The target is the small subunit of dioxin dioxygenase from Sphingomonadaceae.

Target sequence: MSSQVKTTDDRLRIQWEVEQFLYEEAALLAERRFEDWYALIAEDIHYAVPAREVRILKDIDKQFLPLSKGAHFEDNYKSLGMRVKKLSDHRTWVENPPMYQRTAVTNVRVRETDVAGEYEAYSNIAFTRSRLEKVYPPLIGYRHDLVRRSDGPLGFRLARRTVYLDHAVLPGSGISTFL

Starting binder sequence: GIAERLESAVLAGDEDGMIDAQRAYIRAAESPYEGADMAINQLLRIGVKSDDPQVDRNVERALDLVDEVLAEALQ

Folding the sequences together gives this model.
């Protein structure tokens, strides 16, 4: 039963549910509700922002390096928890005054997998940050997610996120930077 | 470089070494906030690789020290 064929209504419902999860996740992060966000994270999560090299058009499909060759970020459940724990400490100087952030999530495309209740989701992102009067240039790219149905608060957990940025250079990211 | 110095200090539990490397990050960056962010990213990277609870505690201690070093730089 876990890999049965879906009707059109089922696919529309799944699309809507995954979109809502991604939108609510983005809202939690923008509202600095990091513990609520962490409750959406699967314990086996792999989170990465691979490094990018400038390539000529002939080799453009190789512009993103394997993670073994480098990444801007790589996190697991433990390291995301360390970030959230630090952010939940009321007196951290690193986030005082806070870094405000917001991700616009668009163009969500959902694909079924061979595992029932697990879905791949692709989304475009525009991520903005500001601290004090400084407003950083937006980070633009797309994400490839694996989301898993769960009895948790939004019905899913994030089990994998890989973020492919359109930029070769990532400006310094803070502890609260979650793409 | 600075990243390797910070890692060595964290693995050894050497708090003076942690502080020295974090100050180096802050001095090398365009702003103290950027330098602190770079140090934090290195610390989290060390935590991702670790299977050792003592290293995890050292990473958490180093994360708290970043606040102190940043506070010094902002005054």
């Amino acid at each position: 039963m876990s890999s049965q064929v879906k009707t059109t209504d089922d696919r529309l419902r799944i699309q809507w549910e995954v979109e809502q999860f991604l939108y609510e996740e983005a809202a939690l992060l923008a509202e600095r509700r990091f513990e609520d966000w962490y409750a959406l994270i699967a314990e086996d999560i792999h989170y990465a922002v691979p490094a990018r090299e400038v390539r000529i058009l002939k080799d453009i499909d190789k512009q993103f390096l394997p993670l073994s060759k480098g990444a801007h970020f790589e996190d697991n459940y433990k390291s995301l928890g360390m970030r959230v724990k630090k952010l939940s400490d009321h007196r951290t100087w690193v986030e005082n005054p806070p870094m405000y952030q917001r991700t616009a999530v668009t163009n969500v495309r959902v694909r079924e997998t061979d595992v029932a209740g697990e879905y791949e989701a692709y989304s475009n992102i525009a991520f903005t940050r500001s601290r004090l009067e400084k407003v950083y240039p937006p980070l633009i790219g797309y994400r490839h997610d694996l989301v898993r149905r769960s009895d948790g608060p939004l019905g899913f957990r994030l089990a994998r996120r890989t973020v492919y940025l359109d930029h070769a250079v990532l400006p310094g990211s803070g502890i609260s930077t979650f793409l | 470089g600075i990243a390797e110095r910070l890692e060595s200090a964290v693995l050894a539990g050497d708090e003076d070494g942690m502080i020295d490397a974090q100050r180096a990050y802050i001095r090398a960056a365009e702003s103290p906030y950027e330098g602190a962010d770079m140090a934090i990213n290195q610390l989290l990277r060390i935590g991702v690789k670790s299977d050792d609870p003592q290293v995890d505690r050292n990473v958490e201690r180093a994360l708290d020290l970043v606040d102190e070093v940043l506070a010094e730089a902002l005054q």

All structures and binding effects here are computed rather than measured, and would need experiments to confirm them.

## Variant 1: L74A

Taken on its own, L74A is predicted to disfavor binding. Leu74, in binder helix 4, rests against the target's Trp93, whereas alanine only grazes the ring. The shorter side chain probably gives up useful hydrophobic contact. The starting binder remains the template, the best design so far and the basis for the next variant.

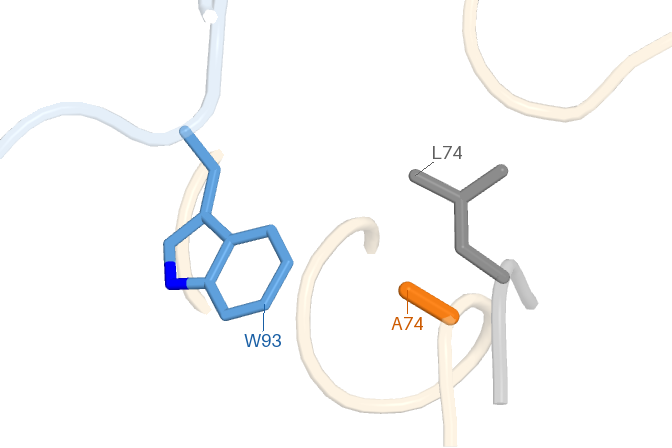
L74A beside target Trp93, with the old side chain in gray, the new one in orange and the target in blue. The close-ups each come from a single predicted structure, whose polar contacts are dashed; only those that persist from model to model count as bonds in the text.

## Variant 2: G1S+Y33M+E68P

The computed outcome of G1S+Y33M+E68P is a gain in binding. In binder helix 3, Tyr33 lies against target Arg131, while its replacement, a flexible, nonpolar methionine, meets target Val94. Binder positions 1, at the chain's start, and 68, in helix 4, make no lasting target contact before or after. The methionine may help, but no mutation can be credited individually. All three enter the template.

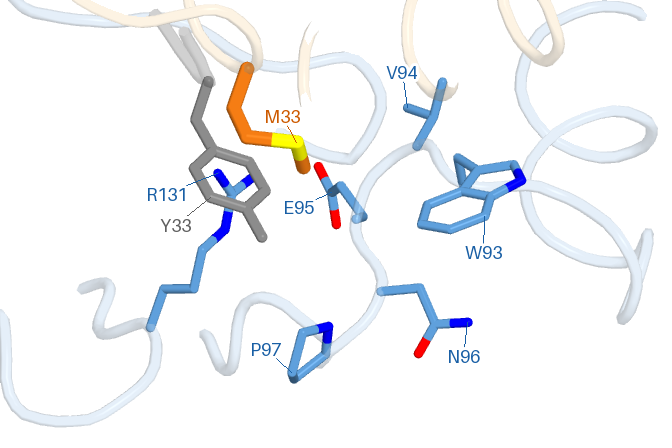
Y33M with target residues Trp93 through Pro97 and Arg131.

## Variant 3: I40V

Put simply, I40V is expected to make the binder stick less tightly. Ile40, in binder helix 3, touches both Val94 and Ile175 of the target. Valine, one carbon smaller, keeps only Ile175, suggesting that isoleucine's reach is needed to span this hydrophobic patch. The template keeps Ile40.

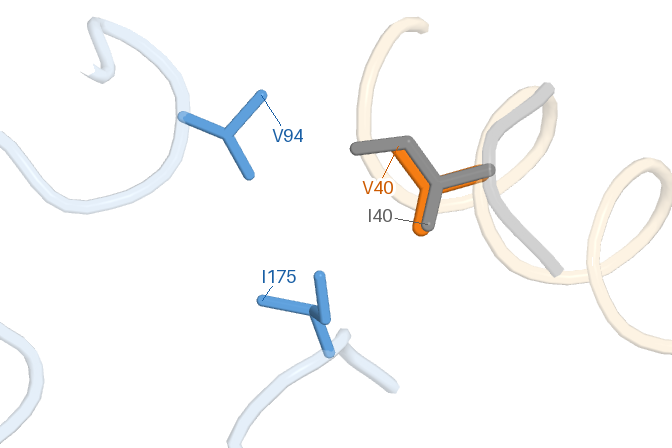
I40V with target Val94 and Ile175.

## Variant 4: L44Y

Compared with the template, the L44Y variant is predicted to bind far worse. Leucine and tyrosine at this helix 3 position both contact target Met82 and Arg83, and binder Asp37 even gains contact with target Ser173. The contacts do not explain the loss, though a larger, more polar ring may fit poorly here. Leu44 stays.

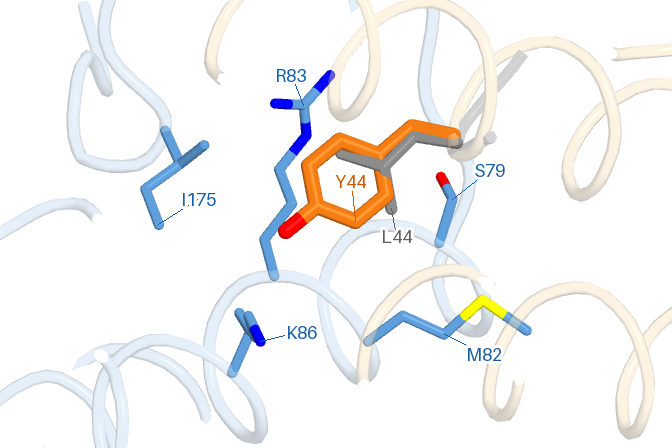
L44Y among target Ser79, Met82, Arg83, Lys86 and Ile175.

## Variant 5: V66K

On its own, V66K appears in the model to disfavor binding strongly. Both side chains, in binder helix 4, only brush target Val94, and the contacts gained elsewhere give no reason for the drop. One possibility is that a charge here disturbs the binder's own packing. The template retains Val66.

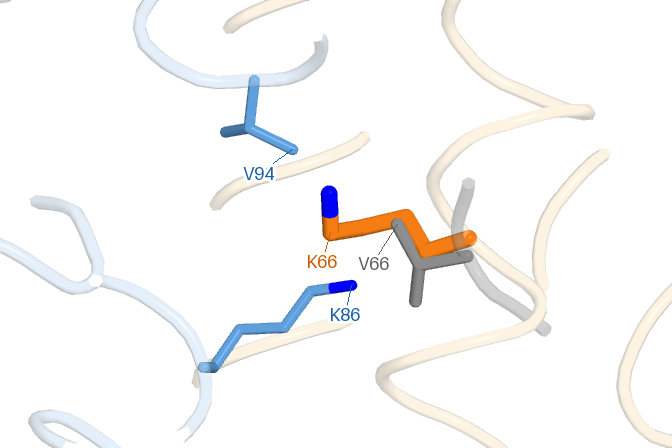
V66K near target Lys86 and Val94.

## Variant 6: I40Q+E60Y+V66R

The predicted outcome of I40Q+E60Y+V66R is a large loss of binding. In the template, Ile40 contacts target Val94 and Ile175, Glu60 in helix 4 touches target Met82 and forms a salt bridge with target Lys85, and Val66 skims target Val94. The variant cannot be placed reliably on the target, so its contacts are unknown. Replacing two nonpolar side chains and removing a salt bridge could each contribute. None of the mutations is kept.

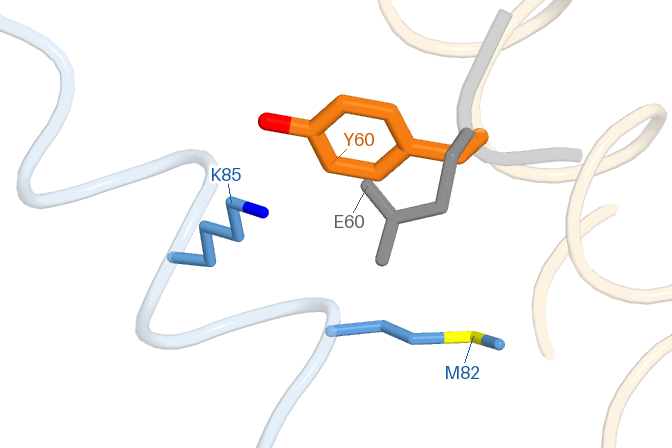
E60Y with target Met82 and Lys85.

## Variant 7: D67A

In short, D67A loosens the binder's predicted grip. Asp67, in binder helix 4, forms a salt bridge with target Lys86 and hydrogen bonds to target Thr92 and the backbone of target Trp93. Alanine retains only a faint contact with Trp93. The polar network seems to outweigh any repulsion from the target's nearby Asp89, and Asp67 stays.

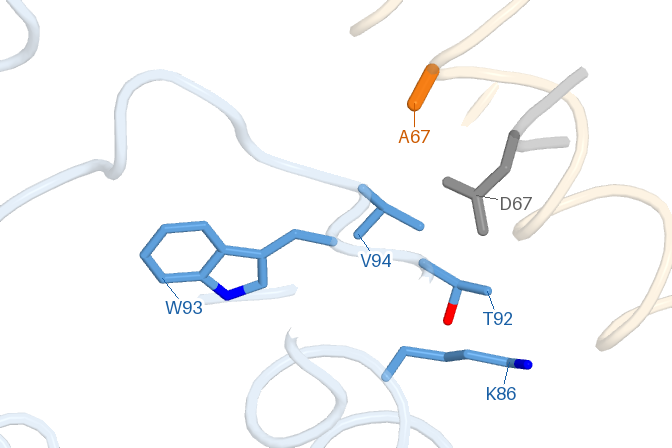
D67A with target Lys86, Thr92, Trp93 and Val94.

## Variant 8: R45L+G47R+L74I

Set against the template, R45L+G47R+L74I has far worse computed binding. In binder helix 3, Arg45 has no stable target partner, while the backbone of Gly47 hydrogen bonds to target Lys78. Binder Leu74 leans on target Trp93. No dependable bound arrangement emerges for the variant. An arginine near the positively charged Lys78 is a plausible problem, but its effect cannot be separated from the others. The template is unchanged.

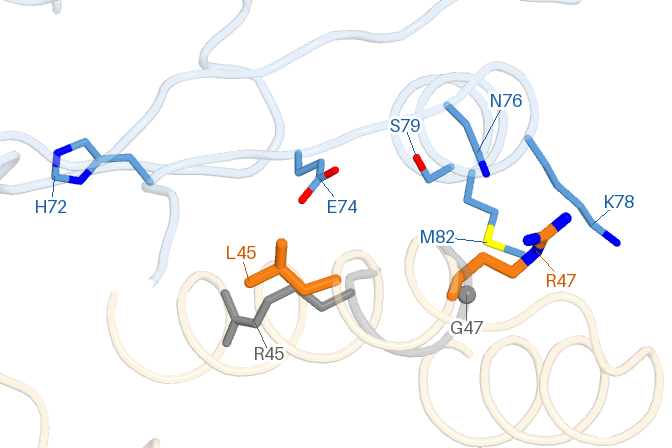
G47R and R45L with target His72, Glu74, Asn76, Lys78, Ser79 and Met82.

## Variant 9: V59F

Taken alone, V59F is modelled as disfavoring binding. Valine and phenylalanine at this helix 4 position both touch target Met82. With the ring present, however, binder Leu44 loses Met82 and binder Gly47 loses its hydrogen bond to target Lys78. The extra bulk may shift the interface, at a cost that a new salt bridge from binder Asp64 to target Lys86 does not repay. Val59 is retained.

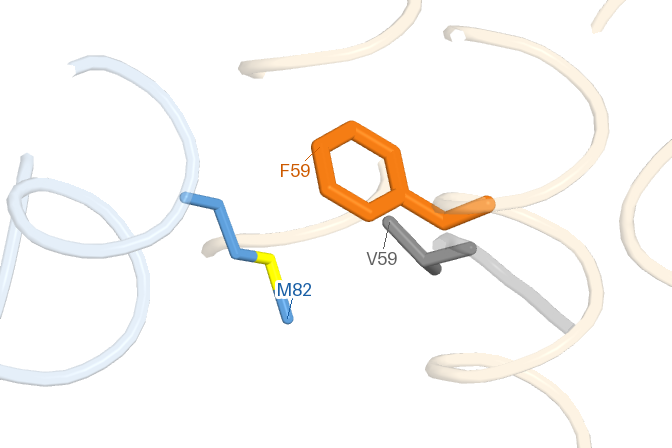
V59F beside target Met82.

## Variant 10: L43A

The modelled outcome of L43A is a large gain in binding. Neither leucine nor alanine at this helix 3 position makes sustained contact with the target, so the effect appears indirect. Binder Asp37 gains contact with target Ile175, and binder Asn41 gains hydrogen bonds to the target's Arg83 and Gly174 backbone. The smaller side chain may let the helix settle more favorably against the target. L43A joins the template.

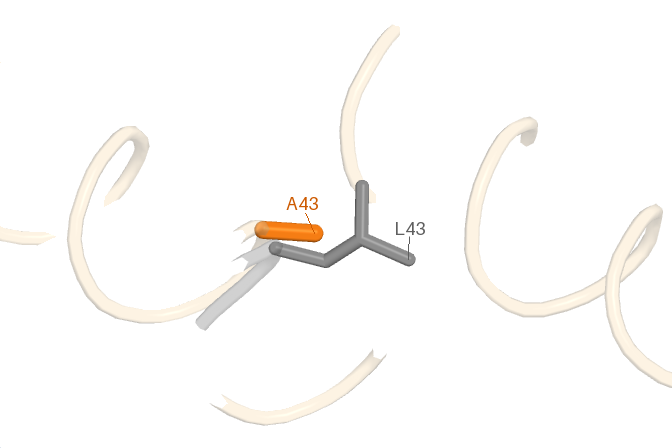
L43A, with no target residue near enough to be drawn.

## Variant 11: L44W+R45Y+A71Y

Put simply, L44W+R45Y+A71Y is predicted to make the binder stick much less tightly. In the template, Leu44 nestles against target Ser79, Met82 and Arg83, Arg45 just reaches target His72, and Ala71 in helix 4 meets target Trp93. The variant's placement is too uncertain to assign contacts. Crowding at position 44 would agree with L44Y, although any of the three aromatic residues could contribute. None is carried forward.

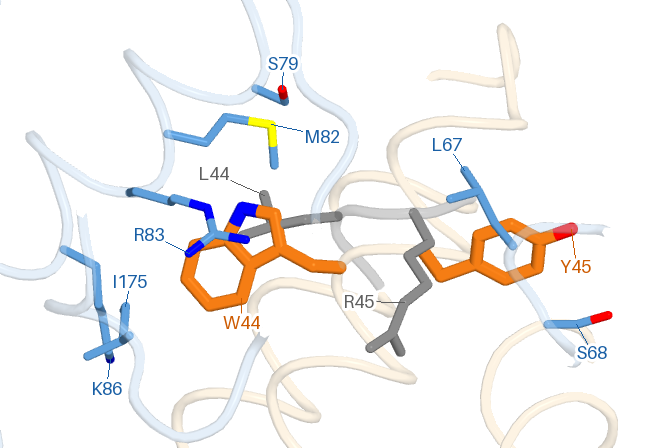
L44W and R45Y with target residues including Ser79, Met82, Arg83 and Ile175.

## Variant 12: I40T+R61I+D67S

The I40T+R61I+D67S variant, compared with the template, has far worse predicted binding. Binder Thr40 keeps target Ile175 but loses target Val94, as valine did. Binder Ser67 lacks the aspartate's salt bridge to target Lys86 and hydrogen bond to target Thr92. Position 61, in binder helix 4, has no persistent target contact either way. The losses echo I40V and D67A, though their shares are unknown, and the template stands.

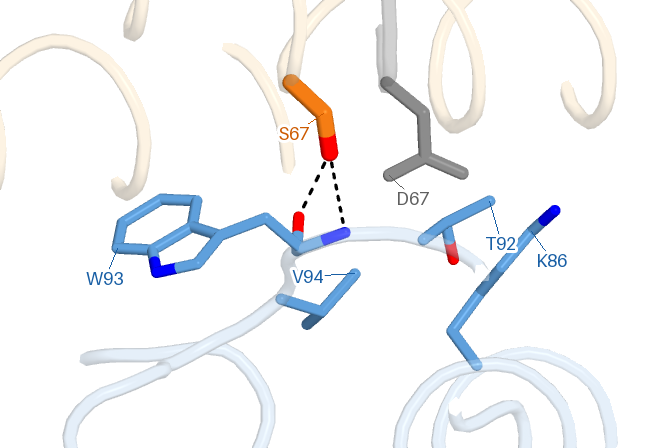
D67S with target Lys86, Thr92, Trp93 and Val94.

## Variant 13: D67L

By itself, D67L is computed to disfavor binding strongly. The binder's new leucine lies against target Trp93 and Val94 but cannot form the polar bonds to target Lys86 and Thr92. Binder Asp37 also loses its salt bridge to target Arg131. Although binder Asp64 now pairs with Lys86, neither this nor the hydrophobic contact seems to compensate. The template keeps Asp67.

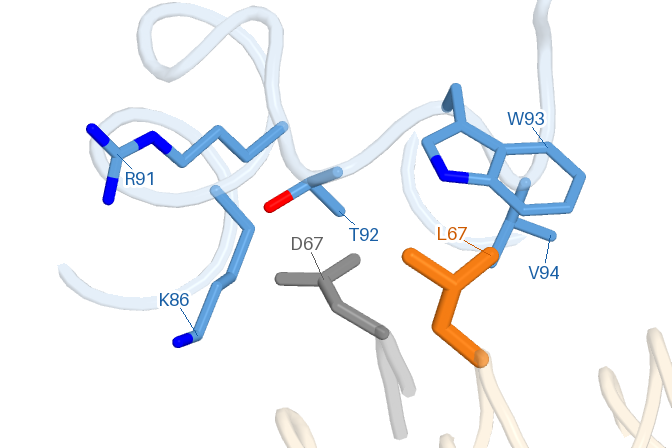
D67L with target Lys86 and Arg91 through Val94.

## Variant 14: L63E

The expected outcome of L63E is a large loss of binding. This helix 4 position keeps its backbone hydrogen bond to target Lys86, and glutamate adds packing against target Met82 and Lys86. Meanwhile, binder Asn41 loses its bond to the target's Gly174 backbone. That loss, or the cost of partly burying a charge, may outweigh the added contact. Leu63 stays.

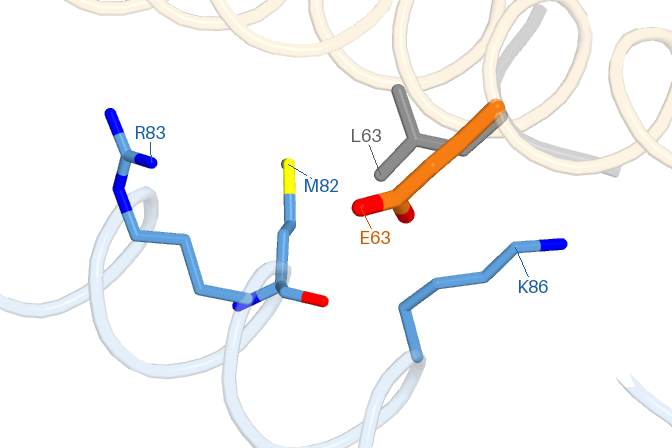
L63E with target Met82, Arg83 and Lys86.

## Variant 15: D37Q+N41H+L63Y

In plain terms, D37Q+N41H+L63Y makes the binder's predicted hold much weaker. Binder Gln37 loses the salt bridge to target Arg131 and the contact with target Ile175. Binder His41 touches target Phe73 and still bonds to the target's Gly174 backbone, but gives up hydrogen bonds to target Arg83 and Ser173. Binder Tyr63 adds contacts with target Met82 and Lys86. The lost polar pairings are a plausible cause, though no mutation is tested alone. None is kept.

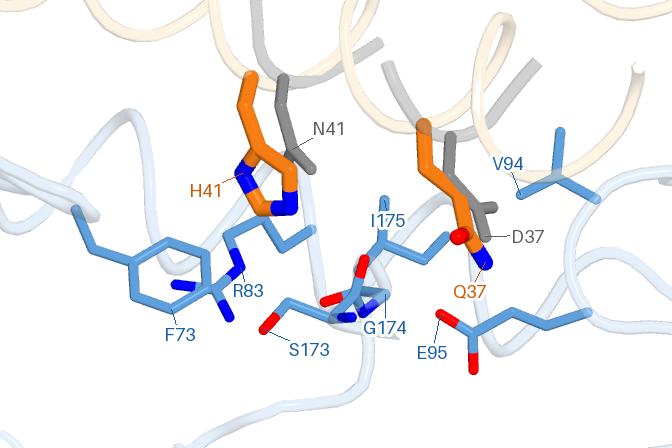
D37Q and N41H with target residues including Phe73, Arg83, Ser173, Gly174 and Ile175.

## The final design

The best design overall carries G1S+Y33M+L43A+E68P. It is predicted to bind far better than the starting binder, with a confidently modelled interface.

Final sequence: SIAERLESAVLAGDEDGMIDAQRAYIRAAESPMEGADMAINQALRIGVKSDDPQVDRNVERALDLVDPVLAEALQ

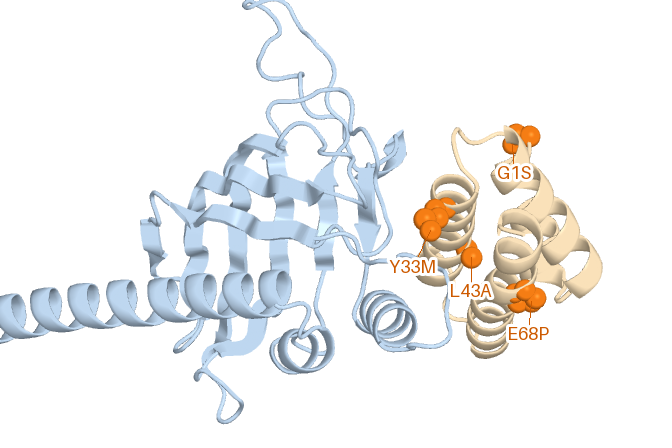
The whole final complex, with the target in pale blue, the binder in pale orange and side chains that differ from the start as orange spheres.

## What this target wants from a binder

The predictions favor an interface carried by binder helices 3 and 4, with nonpolar side chains of closely matched size. Binder Ile40 spans target Val94 and Ile175, binder Leu44 and Val59 meet target Met82, and binder Leu70, Ala71 and Leu74 gather at target Trp93.

Around these, the models favor specific polar partners: binder Asp67 for target Lys86 and Thr92, binder Asp37 for target Arg131, and binder Asn41 for target Arg83, Ser173 and Gly174. Target Lys78 is held by the binder's Asp56 and the backbones of its Gly47 and Ser50. At binder position 43, alanine is preferred to leucine despite making no steady target contact.

On the binder, the predictions argue against shortening Ile40 or Leu74, placing aromatic rings at 44 or 59, introducing charge at 63 or 66, and replacing Asp67 with a neutral residue, even when the mutation adds new contacts.